A serine sits at the tip of a helix in this target, an anti-sigma factor antagonist from Streptosporangiaceae. Acidic loops lie to one side of it, and a largely hydrophobic helical surface lies to the other. An 89-residue minibinder covers this site with its first and third helices.

Target: MVPALNVRTWRDDSCTVIKAEGELDMASAPRFRAAIDEVLDPPGRPCLVMDLTEVPFCDSVGLGVLVGTLARVRDARGRLVLVTAPGMITHLLTITNLDRHFETCGSLHEALATFDAAA

Starting binder: NNLSPEEELEEIQEVADLAEKITLEFKEEVGDDVTEEIIEERIEEYAEEYKDMEPQNRKALLYFLLIDFRHYAERVRERKREEGEEEEQ

Backbone model:
């Protein structure tokens, strides 16, 4: 019984939140990309918060999805914030020097508050 | 070396894509015989193969391969354990 990635998406005021739970890897990436596509396909400047606090494993394919998402959000002149717990994702960001590219917060509450302050 | 932020992301995306390709080949070639010894030997081989790659990208590539190969080995080990339990019944 391989753990599946569960993905939930909702609006919170001016932002869209995507929350993932489970492993982000080659097998689950298509599901994650599909959720991201639904959020980013509409025109406009996306305000996206990705809550990854329940993602204990992320491989090269999973990280590639995050990088591709950041590029798409930047091309649309939007903003992307990752919500991360200490663990594999934060370690991967540090090892790859992506921590200087991704804006991160420790909780969803903090992330949403940063959008209000940036107004 | 004087890459824009956008170019840095493109390079990391290329590294991740390369890691994915290599990992698929590794799974096909090694199959269920995967061990930590095999993983370490293959990582050393890739370190030599990509010795001329930009150092930060090479570091990222080798790290991706390590986590990808170990994750695959863990999945194989879990499946074999389940198979062993079924044979006892």
């Amino acid at each position: 019984m391989v753990p599946a990635l569960n993905v939930r998406t909702w609006r919170d005021d001016s932002c869209t939140v995507i929350k993932a739970e489970g492993e982000l890897d080659m097998a689950s990436a298509p599901r994650f990309r599909a959720a991201i596509d639904e959020v980013l396909d509409p025109p406009g400047r996306p305000c996206l918060v990705m809550d990854l606090t329940e993602v204990p494993f992320c491989d090269s394919v999973g990280l590639g999805v995050l990088v591709g998402t950041l590029a798409r959000v930047r091309d649309a002149r939007g903003r992307l914030v990752l919500v991360t717990a200490p663990g594999m994702i934060t370690h991967l960001l540090t090892i790859t020097n992506l921590d200087r590219h991704f804006e991160t917060c420790g909780s969803l509450h903090e992330a949403l508050a940063t959008f209000d302050a940036a107004a | 070396n004087n890459l824009s932020p956008e170019e840095e992301l493109e390079e990391i995306q290329e590294v991740a894509d390369l890691a994915e390709k290599i990992t698929l080949e590794f799974k096909e070639e090694v199959g269920d015989d995967v061990t930590e010894e095999i993983i370490e030997e293959r990582i050393e081989e890739y370190a030599e193969e990509y010795k001329d790659m930009e150092p930060q990208n090479r570091k990222a590539l080798l790290y991706f391969l390590l986590i990808d190969f170990r994750h695959y080995a863990e999945r194989v080990r879990e499946r074999k354990r389940e198979e062993g339990e079924e044979e006892e019944q």

All structures and binding changes here are computed predictions rather than measurements. Each step modifies the working design, the best so far, and only improvements are carried forward.

Binder Ala19, in helix 1, just grazes that serine, target Ser60. Does Ala19→Ser improve binding?

Prediction: No, it makes binding worse. The new serine hydrogen-bonds to target Ser60, but binder Asp68 loses its bond to that residue's backbone. The trade may be a poor one, despite some added packing elsewhere.

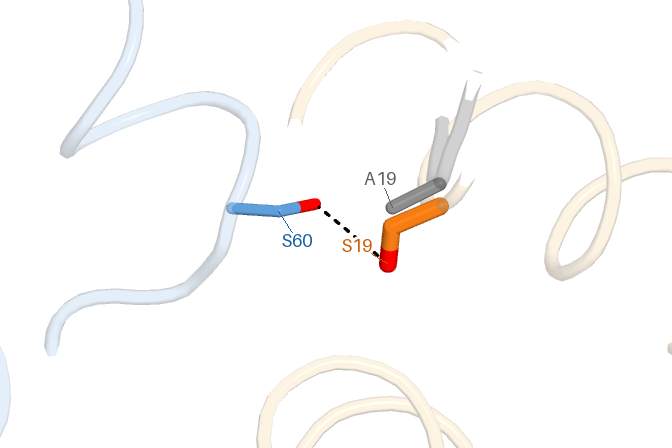
Ala19→Ser beside target Ser60, with the old side chain gray, the new one orange and the target blue. Throughout, dashed lines are the polar contacts of just the one model drawn; the text goes by what most predictions agree on, which may be fewer bonds.

Glu20, in binder helix 1, rests against target Met26 and Val61. Would Glu20→Gln be an upgrade?

Prediction: No, more of a wash. Glutamine lies against target Ser60 and Val61, suggesting that this position does not need a negative charge.

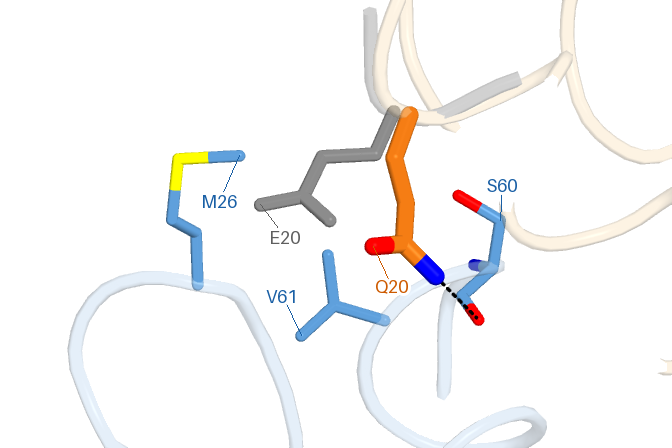
Glu20→Gln with target Met26, Ser60 and Val61.

Binder Leu9, in helix 1, nestles among target Val67, Leu70 and His101. Does Leu9→Asp gain or lose affinity?

Prediction: It loses a great deal. Aspartate forms a salt bridge with target Arg74 but gives up the leucine's packing. An ion pair apparently cannot replace that hydrophobic contact.

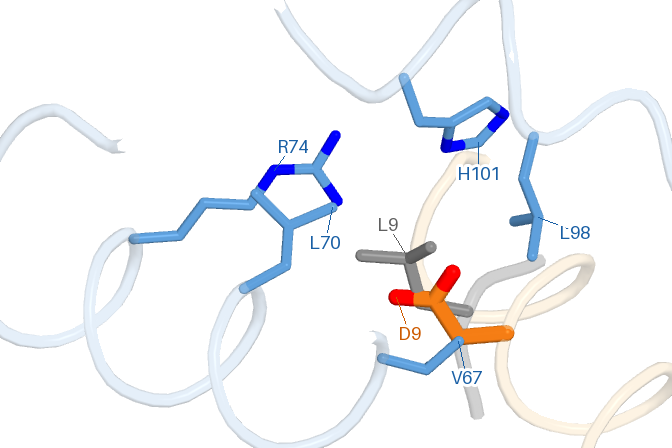
Leu9→Asp with target Val67, Leu70, Arg74 and His101.

In helix 3, binder His71 hydrogen-bonds to target Glu23 and leans on Phe57. Does His71→Leu raise binding?

Prediction: It doesn't; it lowers it. Leucine still meets target Phe57 but cannot hydrogen-bond to the acidic loop, which probably explains the drop.

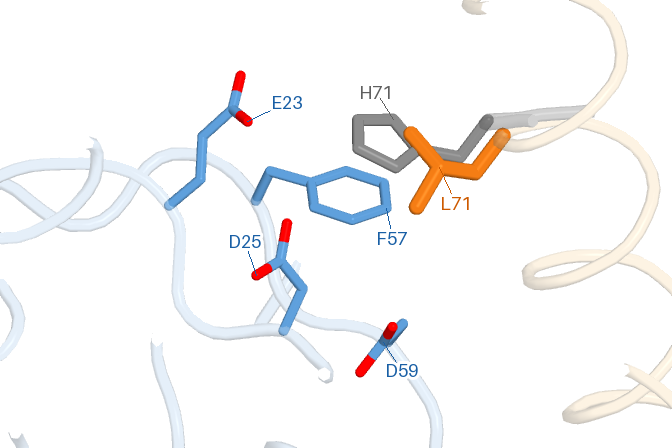
His71→Leu with target Glu23, Asp25 and Phe57.

Binder Ile43, in helix 2, makes no lasting target contact, while Tyr63, in helix 3, touches target His91, Leu92 and Ile95. Do Ile43→Val and Tyr63→Leu together improve binding?

Prediction: Yes, and both enter the working design. Val43 stays off the interface, the leucine touches target Leu92 and Ile95, and binder Ile67 picks up target Phe57. A compact aliphatic side chain may seat helix 3 better, though neither substitution can be credited alone.

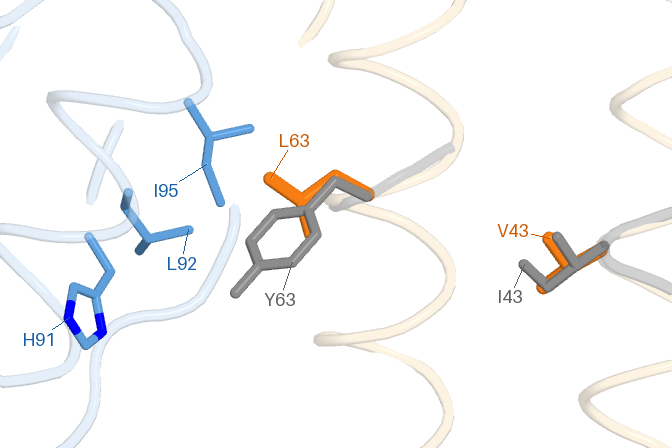
Tyr63→Leu and Ile43→Val with target His91, Leu92 and Ile95.

Binder His71 now hydrogen-bonds to target Asp25 and rests against it and Phe57. Would swapping in His71→Asp be an upgrade?

Prediction: No, a steep downgrade. Aspartate still touches target Phe57, but it loses the hydrogen bond and sits near target Asp25 and Asp59, where like charges probably repel.

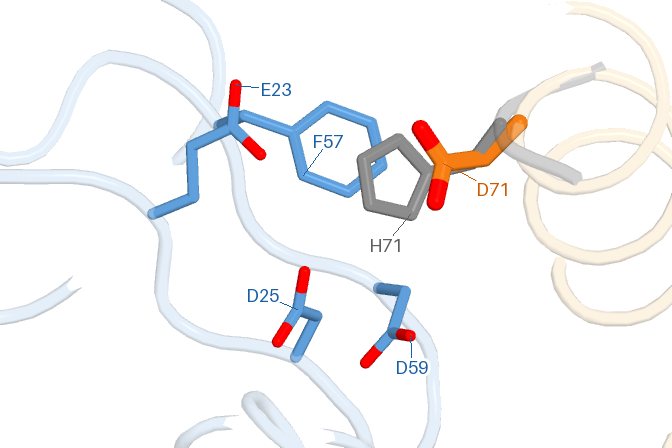
His71→Asp with target Asp25, Phe57 and Asp59.

Binder Leu63 touches target Leu92 and Ile95, while binder His71 engages target Asp25 and Phe57. Does combining Leu63→Met with His71→Thr gain or lose affinity?

Prediction: It loses heavily. Methionine retains only target Ile95, and threonine only target Phe57. The missing hydrogen bond fits the earlier losses at position 71, but methionine may contribute too.

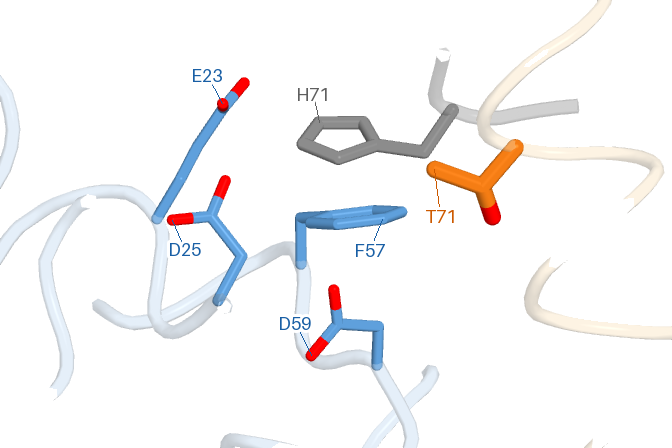
His71→Thr with target Glu23, Asp25 and Phe57.

Binder Glu8, in helix 1, forms a salt bridge with target Arg100 and both touches and hydrogen-bonds to target His101. Does Glu8→Thr raise binding?

Prediction: It doesn't; it lowers it sharply. Threonine still touches target His101 but makes neither polar interaction, presumably because it is short and uncharged.

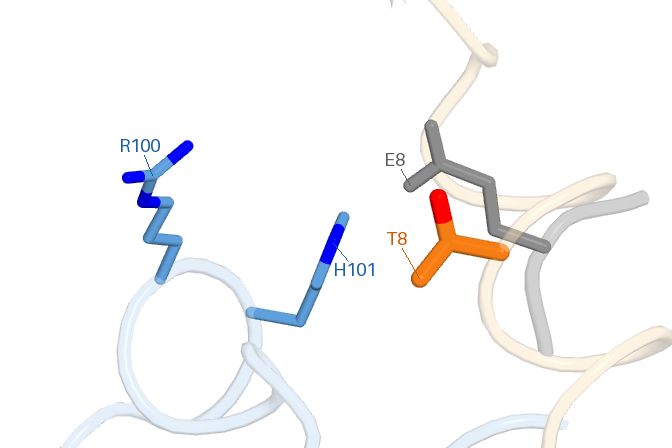
Glu8→Thr with target Arg100 and His101.

Binder Gln13, in helix 1, lies over target Gly64 and hydrogen-bonds to the backbone of Gly68. Binder Leu63 meets target Leu92 and Ile95. Do Gln13→Tyr and Leu63→Tyr improve binding?

Prediction: No, they make it worse. Tyr13 touches target Gly64 and Val67 without the hydrogen bond, while Tyr63 regains target His91. The lost bond, the restored bulk or both could be responsible.

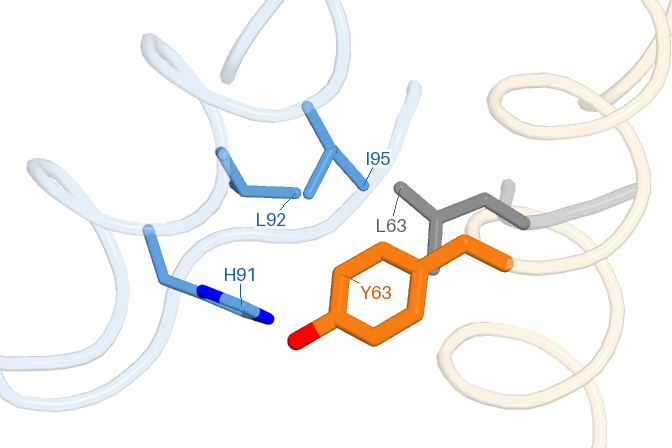
Leu63→Tyr with target His91, Leu92 and Ile95.

Suppose Leu9→Gln replaces the binder leucine lying against target Val67, Leu70 and His101. Is that an upgrade?

Prediction: No, a severe downgrade. The binder cannot be placed reliably, so its new contacts are unknown. A polar amide is probably a poor match for this greasy patch.

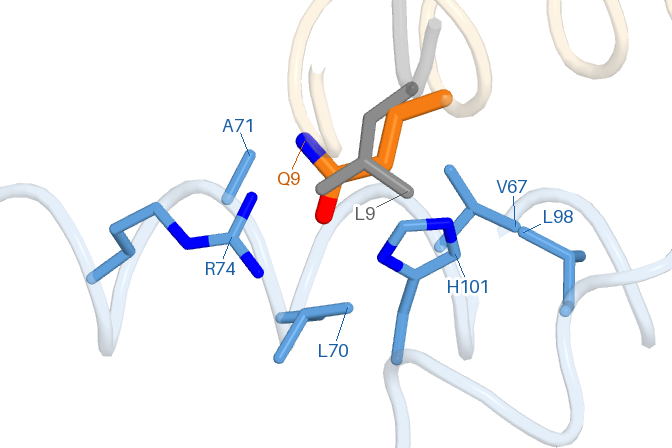
Leu9→Gln with target Val67, Leu70 and His101.

Binder His71 contacts target Asp25 and Phe57, and one turn along, Arg75 forms salt bridges with target Glu23 and Asp25. Does His71→Ser plus Arg75→Asn gain or lose affinity?

Prediction: It loses a lot. Serine keeps only target Phe57, and asparagine finds no stable partner. Losing the polar links to the acidic loop is the likely cause, though each substitution's share is unclear.

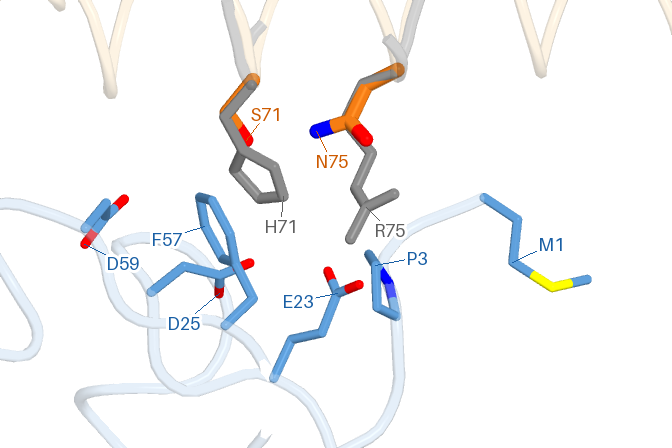
His71→Ser and Arg75→Asn with target Glu23, Asp25 and Phe57.

Binder Glu82, late in helix 3, only brushes target Met1. Does Glu82→Tyr raise binding?

Prediction: It doesn't; binding is flat. Tyrosine makes no persistent contact, probably because it lies beyond the main interface.

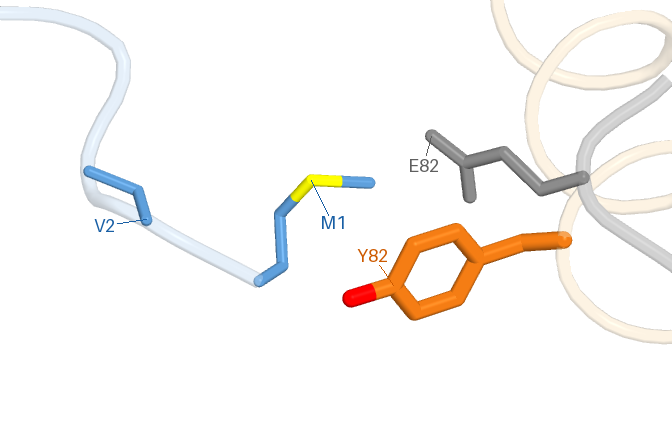
Glu82→Tyr with target Met1 and Val2.

Binder Asp68, in helix 3, hydrogen-bonds to the side chain and backbone of target Ser60, close to the like charge of target Asp59. Does Asp68→Asn improve binding?

Prediction: No, it makes binding worse. Asparagine keeps both bonds and removes the charge conflict, so the local contacts do not explain the result. Binder Leu63 does lose target Leu92, and a carboxylate may be the better acceptor at the start of a target helix.

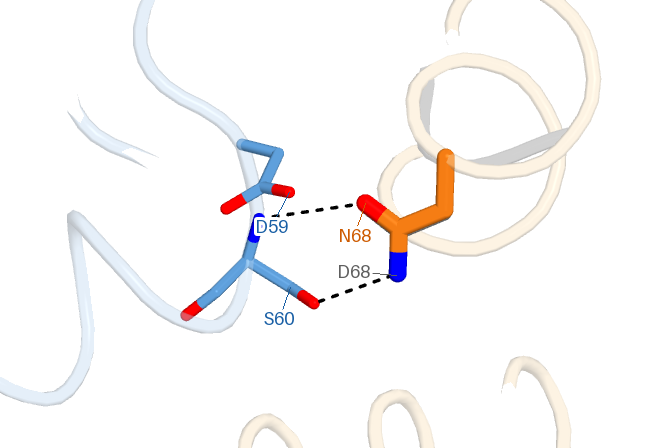
Asp68→Asn with target Asp59 and Ser60.

Binder Leu9 sits against target Val67, Leu70 and His101, and binder Gln13 against target Gly64 and Gly68. Would Leu9→Ser with Gln13→Tyr be an upgrade?

Prediction: No, a large downgrade. No trustworthy bound arrangement emerges. Removing the leucine is a plausible cause, given the other polar replacements there, but the tyrosine may add to the damage.

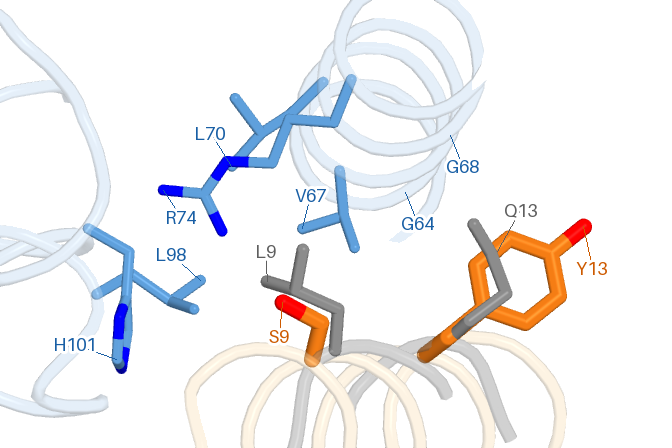
Leu9→Ser and Gln13→Tyr with target Gly64, Val67, Gly68, Leu70 and His101.

Binder Glu8 pairs with target Arg100 and His101, while binder Glu20 touches target Met26 and Val61. Does Glu8→Asp with Glu20→Leu gain or lose affinity?

Prediction: It loses substantially. Aspartate keeps target His101 but not the salt bridge, leucine keeps only target Val61, and binder Gln13 loses its hydrogen bond. Shorter reach at position 8 would fit the threonine result, although this pair does not isolate it.

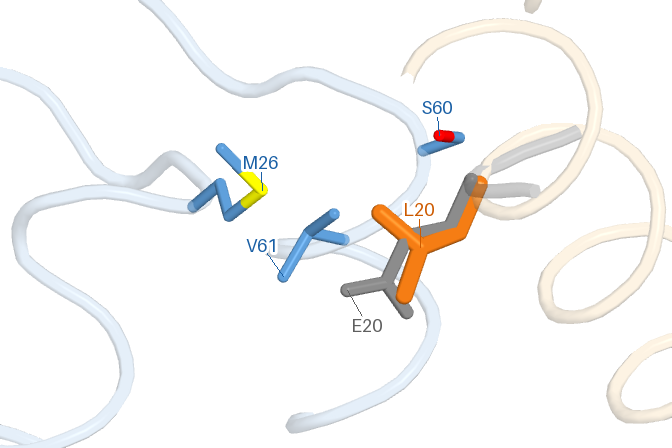
Glu20→Leu with target Met26, Ser60 and Val61.

Glu82→Trp puts a large ring where the binder's glutamate skims target Met1. Does it raise binding?

Prediction: It doesn't; binding is about the same. Tryptophan also makes only glancing contact with target Met1, again suggesting a peripheral position.

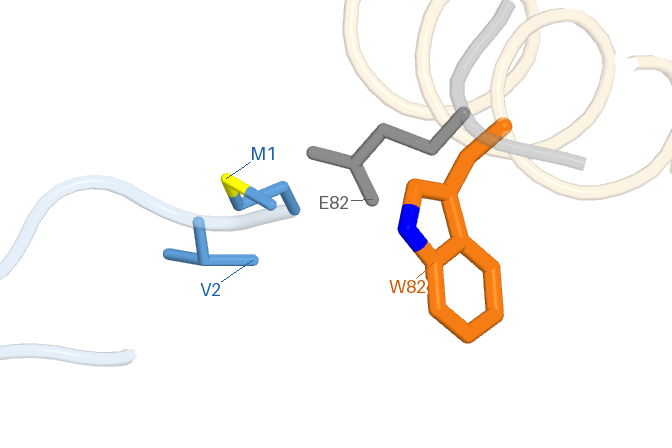
Glu82→Trp with target Met1 and Val2.

Binder Ala16, in helix 1, scarcely reaches target Ser60 and Gly64. Does Ala16→Leu improve binding?

Prediction: Yes, and it joins the working design. Leucine presses against target Ser60 and Leu63, and binder Phe64 gains target Asp59 and Leu92. Binder Gln13 lets go of target Gly64, and binder Leu63 of target Leu92, but filling spare room at the center of the interface seems to outweigh that.

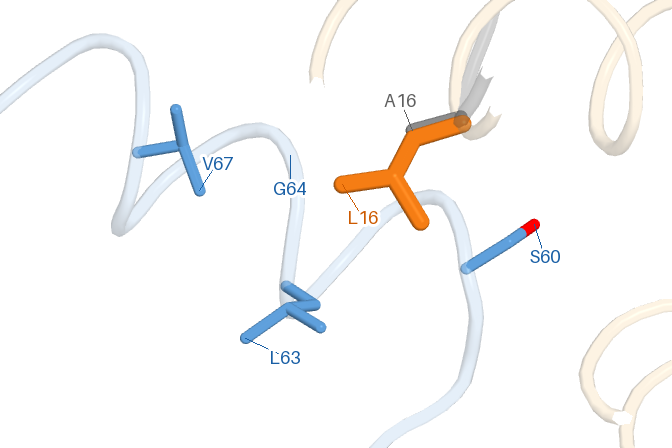
Ala16→Leu with target Ser60, Leu63, Gly64 and Val67.

Binder Glu20 still touches target Met26 and Val61, and binder Arg75 forms a salt bridge with target Glu23. Would Glu20→Lys with Arg75→Ala be an upgrade?

Prediction: No, more of a wash. Lysine keeps target Val61, and alanine loses the bridge. That bridge appears dispensable, unless the two substitutions offset each other.

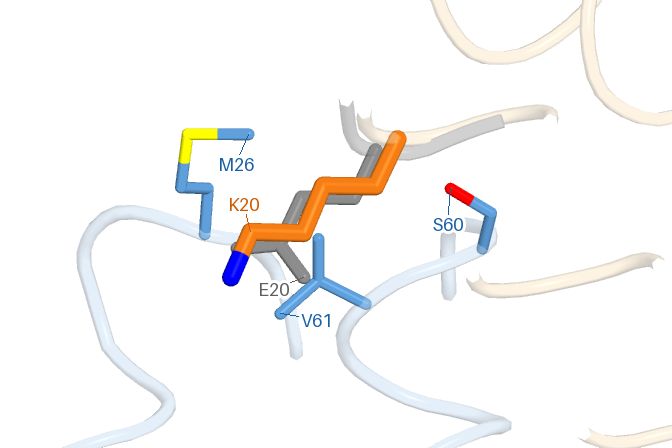
Glu20→Lys with target Met26, Ser60 and Val61.

The best design overall carries Ala16→Leu, Ile43→Val and Tyr63→Leu. It is predicted to bind far better than the start, with a confidently modelled interface.

Final binder: NNLSPEEELEEIQEVLDLAEKITLEFKEEVGDDVTEEIIEERVEEYAEEYKDMEPQNRKALLLFLLIDFRHYAERVRERKREEGEEEEQ

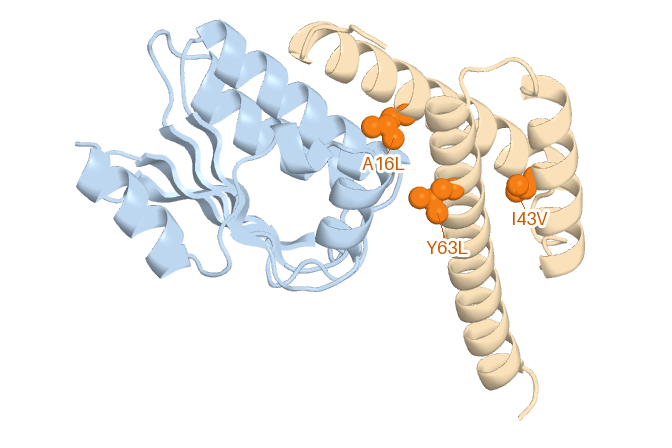
The final complex, with the target pale blue, the binder pale orange and side chains that differ from the start as orange spheres.

For this target, the predictions favor hydrophobic packing flanked by well-placed polar groups. Binder helix 1 does best with leucine at position 9, against target Val67, Leu70 and His101, and leucine at 16, against target Ser60 and Leu63. On helix 3, binder Leu63 covers target Ile95, though its benefit is seen only alongside Val43. Binder Ile12, Phe64 and Ile67 add packing but are untested.

Among the binder's polar residues, the predictions favor a full-length glutamate at 8 beside target His101, aspartate at 68 for target Ser60, and a hydrogen-bonding histidine at 71 for the acidic loop. Gln13, which bonds to the target backbone, also looks worth keeping. Binder position 82 appears tolerant, as do 20 and 75 with less certainty. The changes to avoid are polar residues at 9, shorter side chains at 8, serine at 19, a neutral amide at 68, and replacements at 71 that lose the hydrogen bond, particularly an acid.